Shaping an Antibody Against a Rhizopogon Kinase-Domain Protein

How can an antibody grip a surface where charged and polar side chains, comfortable in water, lie beside hydrophobic ones? Every polar group it buries gives up water and needs a partner in return. That is the problem at this site of helices and loops on a protein kinase domain-containing protein from Rhizopogon.

Target sequence: MILEFTTPSYLTTSIRGNIRWAAPELFEVPEDDDENEAAPLLSIECDIYSFGSITLQVLTCKVPYYNVKKDHVVLEQVIRGKKPEPPKELQIALVHWEFIERCWLSRSHRPTVGEVVVFVAREL

Starting antibody Fv: VH: EVQLVQSGAEVKKPGSSVKVSCKASGGTLRGYYVSWVRQAPGQGLEWMGGITSTSGITNYAQKFQGRVTITADESTSTAYMELSSLRSEDTAVYYCARRSIGPESPDDDSWGQGTLVTVSS VL: NFMLTQPHSVSESPGKTVTISCTRSSGDIGIGFVYWYQQRPGSAPTTVIYRYDERMSGVPDRFSGSIDSSSNSASLTISGLKTEDEADYYCQSLDYDTEELVFGGGTKLTVL

The structures are computed, and every statement about binding is a prediction drawn from them, not a measurement. Numbering is sequential along each chain. Antibody residues are marked heavy or light, and all others belong to the target. Each variant is compared with its parent, the best design so far.

1. What do light I31R and L94N do together? In CDR-L1, the backbone of light Ile31 hydrogen-bonds to Arg102; in CDR-L3, light Leu94 rests against target Leu94, Val95 and Glu98. Predicted affinity is about the same, so the parent stays. Light Arg31 keeps the backbone bond, and light Asn94 and light Tyr35 hydrogen-bond to Glu98. Losing the leucine's packing and the salt bridge from light Asp97 to Arg122 may offset these gains.

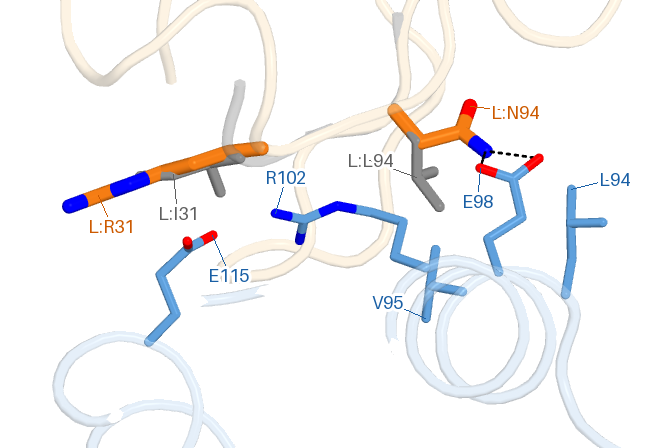
Light L94N and I31R near target Leu94, Val95, Glu98 and Arg102, with old side chains gray, new ones orange and target residues blue. In every panel, a dashed line is a polar contact in that particular model; the discussion ignores those that don't recur across predictions.

2. How does heavy R30N fare, replacing a CDR-H1 arginine that lies against Lys88? The predicted effect is neutral, and the parent is kept. Heavy Asn30 only grazes Gln91, which suggests that the lysine contact is worth little.

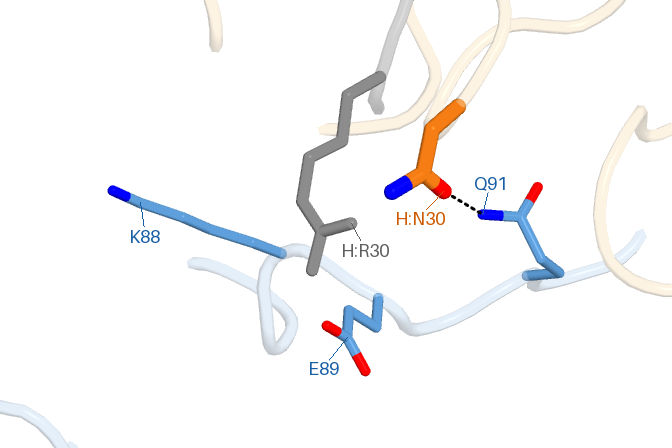
Heavy R30N with target Lys88, Glu89 and Gln91.

3. What if light I31D puts an acid where isoleucine bonds to Arg102 through its backbone? Expected affinity hardly moves, and the parent remains. The bond survives, as it does with arginine, probably because it needs no particular side chain. Light Asp31 sits near the like-charged Glu115 without evident net cost.

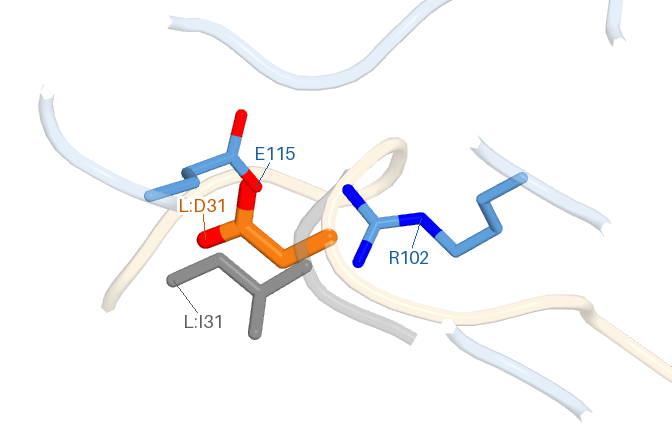
Light I31D with target Arg102 and Glu115.

4. Does heavy R30S, shortening the side chain that meets Lys88, make a difference? No appreciable change is predicted, so the parent stands. Heavy Ser30 brushes Gln91, while light Tyr96 gains contact with Arg122. Again the heavy-chain arginine appears dispensable.

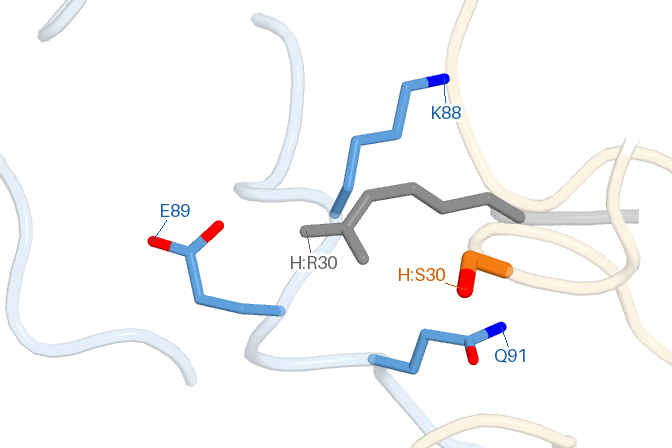
Heavy R30S with target Lys88, Glu89 and Gln91.

5. What follows from heavy E104D with light Y52W? Heavy Glu104 in CDR-H3 forms a salt bridge with Lys82 close to the acidic Glu85, and light Tyr52 in CDR-L2 skims Arg102 and Leu105. The variant is predicted to roughly match the parent and is set aside. Heavy Asp104 keeps both charged neighbours, probably preserving the balance of attraction and repulsion. Light Trp52 settles against Leu105 to no clear benefit.

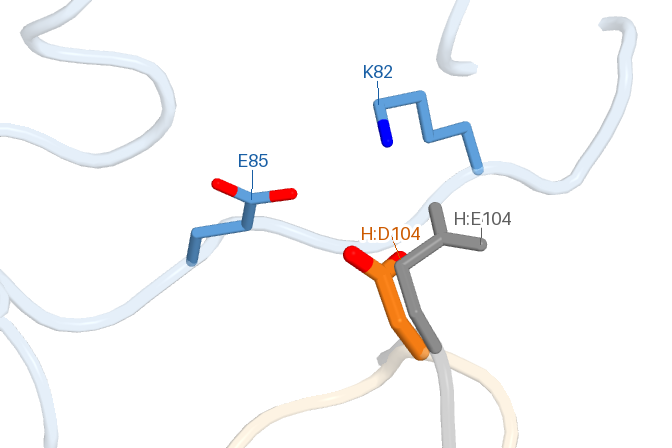
Heavy E104D with target Lys82 and Glu85.

6. What about heavy R30I with light G32N? Heavy Arg30 leans on Lys88, while light Gly32 in CDR-L1 scarcely reaches Glu98. Modelled affinity stays level, leaving the parent in place. Heavy Ile30 has only faint contact with Lys88, light Asn32 finds no lasting partner, and light Tyr96 loses its bond to the Phe99 backbone. The lost contacts seem to matter little.

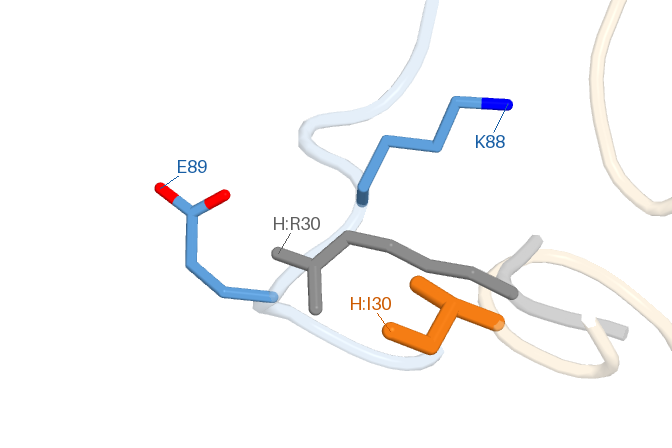
Heavy R30I with target Lys88 and Glu89.

7. What happens when heavy S105K adds charge at a CDR-H3 position with no stable target contact? The predicted effect is negligible, and the parent is retained. Heavy Lys105 also lacks a partner, which may explain this, although heavy Gly31 and heavy Ile101 pick up contacts with Gln91.

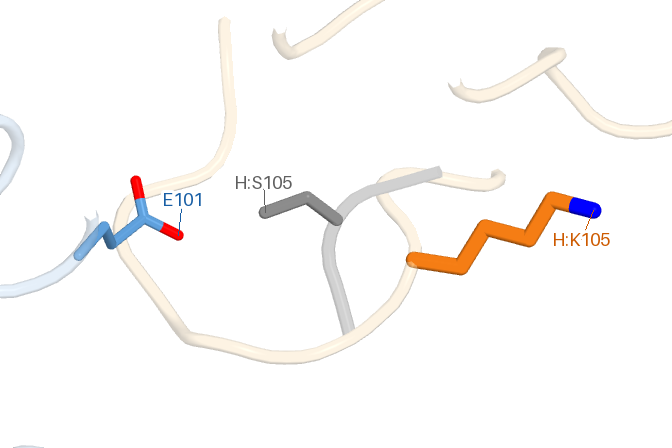
Heavy S105K with target Glu101.

8. How does heavy I101T fare in CDR-H3, where isoleucine presses against Trp97? It is expected to enhance affinity, and this variant becomes the parent. Heavy Thr101 hydrogen-bonds to Gln91 and the Ile92 backbone while contacting target Leu94 and Trp97, though heavy Pro103 leaves Lys83. Threonine probably suits this mixed surface because its hydroxyl satisfies polar groups while its methyl preserves nonpolar contact.

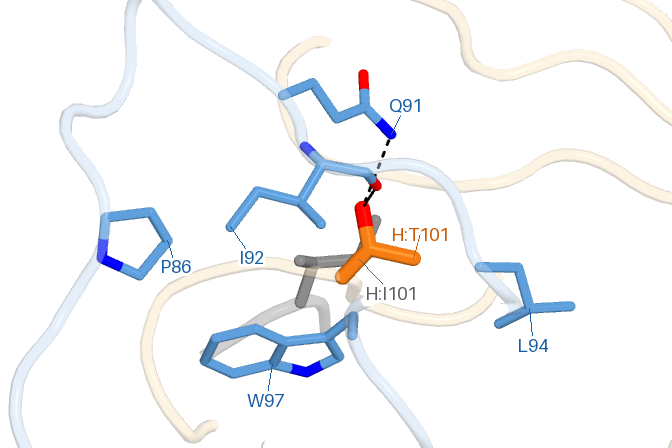
Heavy I101T with target Gln91, Ile92, Leu94 and Trp97.

9. What comes of light G30R with light E99Y? Light Gly30 in CDR-L1 bonds through its backbone to Arg102, and light Glu99 in CDR-L3 touches Val95. The predicted effect is positive, and both substitutions join the parent. Light Arg30 keeps the backbone bond, while light Ile31 trades its own for contact with Glu115. Light Tyr99 spans Val95 and Glu123, hydrogen-bonding to the latter. Replacing an acid with a donor beside Glu123 plausibly helps, but neither substitution is tested alone.

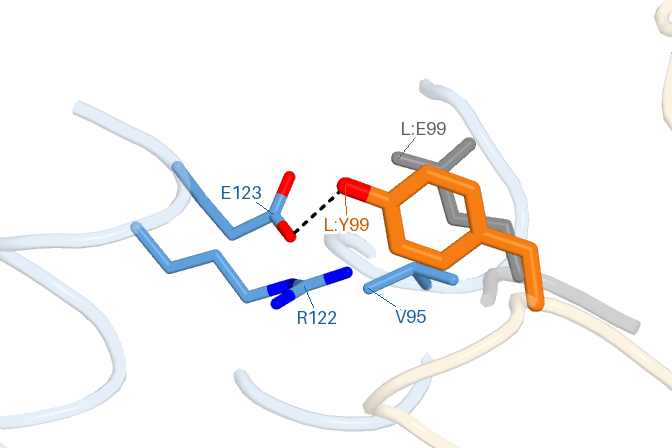
Light E99Y with target Val95, Arg122 and Glu123.

10. How do heavy R30E and light G32Y combine? In this parent, heavy Arg30 only grazes Lys88 and Glu89, and light Gly32 brushes Arg102. The pair is expected to reduce affinity sharply and is dropped. Both new residues remain in marginal contact, and shifts elsewhere, including new hydrogen bonds, do not explain the loss. Repulsion from Glu89 or strain from a bulky ring replacing glycine is possible.

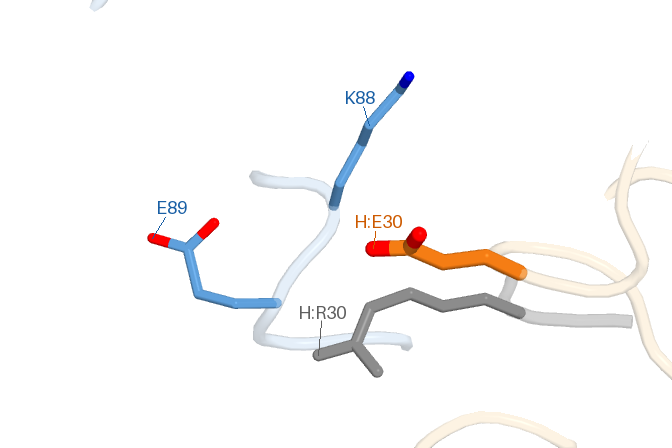
Heavy R30E with target Lys88 and Glu89.

11. What do heavy Y32N and Y33L do to CDR-H1? The backbone of heavy Tyr32 bonds to Gln91, and heavy Tyr33 lies against target Leu94. The predicted effect is strongly negative, so the parent stays. Heavy Leu33 still meets that leucine, but heavy Asn32 hardly reaches Gln91. Heavy Ser53 and heavy Thr54 lose their backbone bonds to Gln91, and heavy Thr101 leaves target Leu94. One or both rings may hold the neighbouring loops in position.

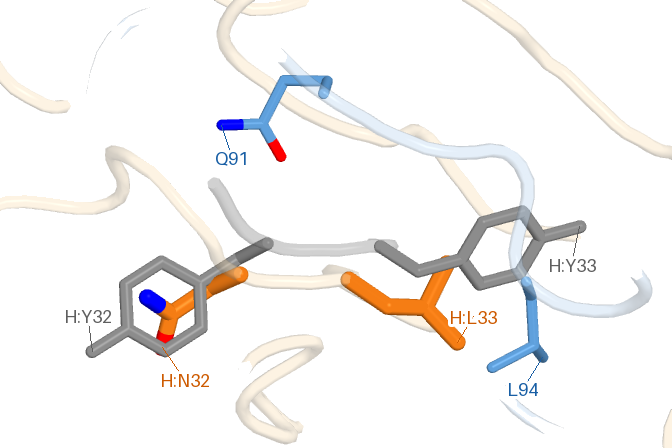
Heavy Y33L and Y32N with target Gln91 and Leu94.

12. Does heavy S53T matter in CDR-H2, where the serine's backbone bonds to Gln91? Affinity is expected to hold steady, and the parent is unchanged. Heavy Thr53 keeps that bond and adds one from its side chain, while heavy Pro103 loses contact with Lys88. The gain and loss may cancel.

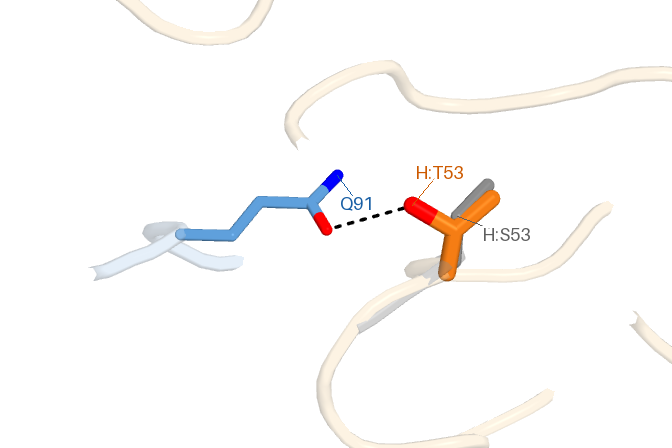
Heavy S53T with target Gln91.

13. What is the effect of light T98A with light Y99L? In CDR-L3, light Thr98 has no regular partner, whereas light Tyr99 touches Val95 and hydrogen-bonds to Glu123. This variant is expected to reduce affinity and is not kept. Light Ala98 stays unengaged, and light Leu99 reaches only Val95. Losing Glu123 is the likely cause, though the alanine could also affect the loop.

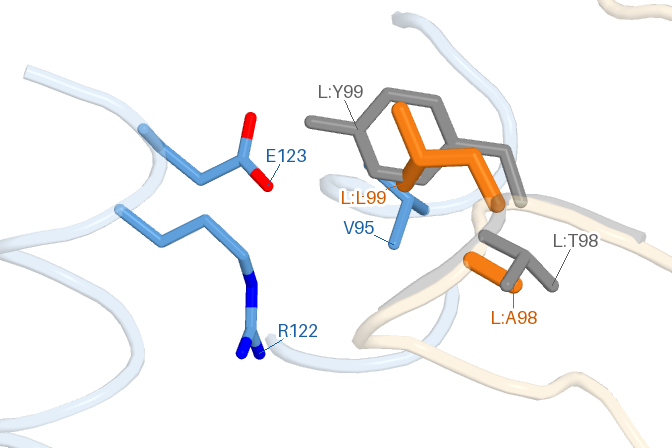
Light Y99L and T98A with target Val95, Arg122 and Glu123.

14. How do heavy T52N and P103S fare together? Heavy Thr52 in CDR-H2 rests on Gln91, and heavy Pro103 in CDR-H3 on Pro86 and Lys88. The predicted effect is positive, and both are carried forward. Heavy Asn52 adds a hydrogen bond to its Gln91 contact. Heavy Ser103 only skims the target, but heavy Glu104 now bonds to the Lys83 backbone, while light Tyr96 loses its packing against Phe99. Amide pairing, a more adaptable CDR-H3, or both could be responsible.

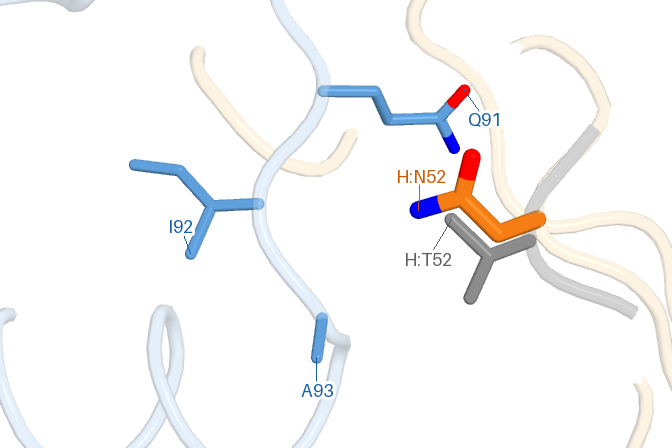
Heavy T52N with target Gln91, Ile92 and Ala93.

The best design overall combines heavy T52N, I101T and P103S with light G30R and E99Y. It is predicted to bind far better than the starting antibody, with moderate confidence in the modelled interface.

Final sequence: VH: EVQLVQSGAEVKKPGSSVKVSCKASGGTLRGYYVSWVRQAPGQGLEWMGGINSTSGITNYAQKFQGRVTITADESTSTAYMELSSLRSEDTAVYYCARRSTGSESPDDDSWGQGTLVTVSS VL: NFMLTQPHSVSESPGKTVTISCTRSSGDIRIGFVYWYQQRPGSAPTTVIYRYDERMSGVPDRFSGSIDSSSNSASLTISGLKTEDEADYYCQSLDYDTYELVFGGGTKLTVL

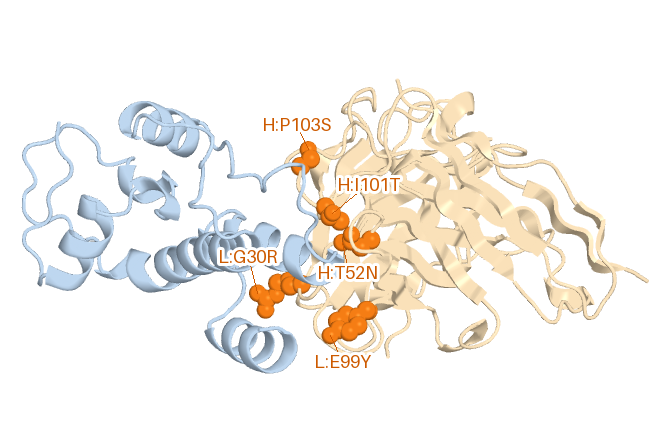
The final complex, with the target pale blue, the antibody pale orange and side chains that differ from the start as orange spheres.

What does this target want? Around Gln91, the predictions favor compact hydrogen-bonding side chains: heavy Asn52, heavy Thr54 and heavy Thr101, the last supported by a substitution tested alone. Heavy Tyr32 adds a backbone bond there, heavy Tyr33 covers target Leu94, and heavy Glu104 engages Lys83 and Glu85.

Along the helices, the favored design lays light Phe33, light Leu94 and light Tyr96 around Glu98, pairs positive light Arg51 with Glu101, and offers the backbone of light Arg30 to Arg102. At light position 99, the predictions favor an aromatic donor reaching both Val95 and Glu123.

They disfavor replacing both CDR-H1 tyrosines, combining heavy Glu30 with light Tyr32, and pairing light Ala98 with light Leu99. Added charge without a partner brings no predicted gain.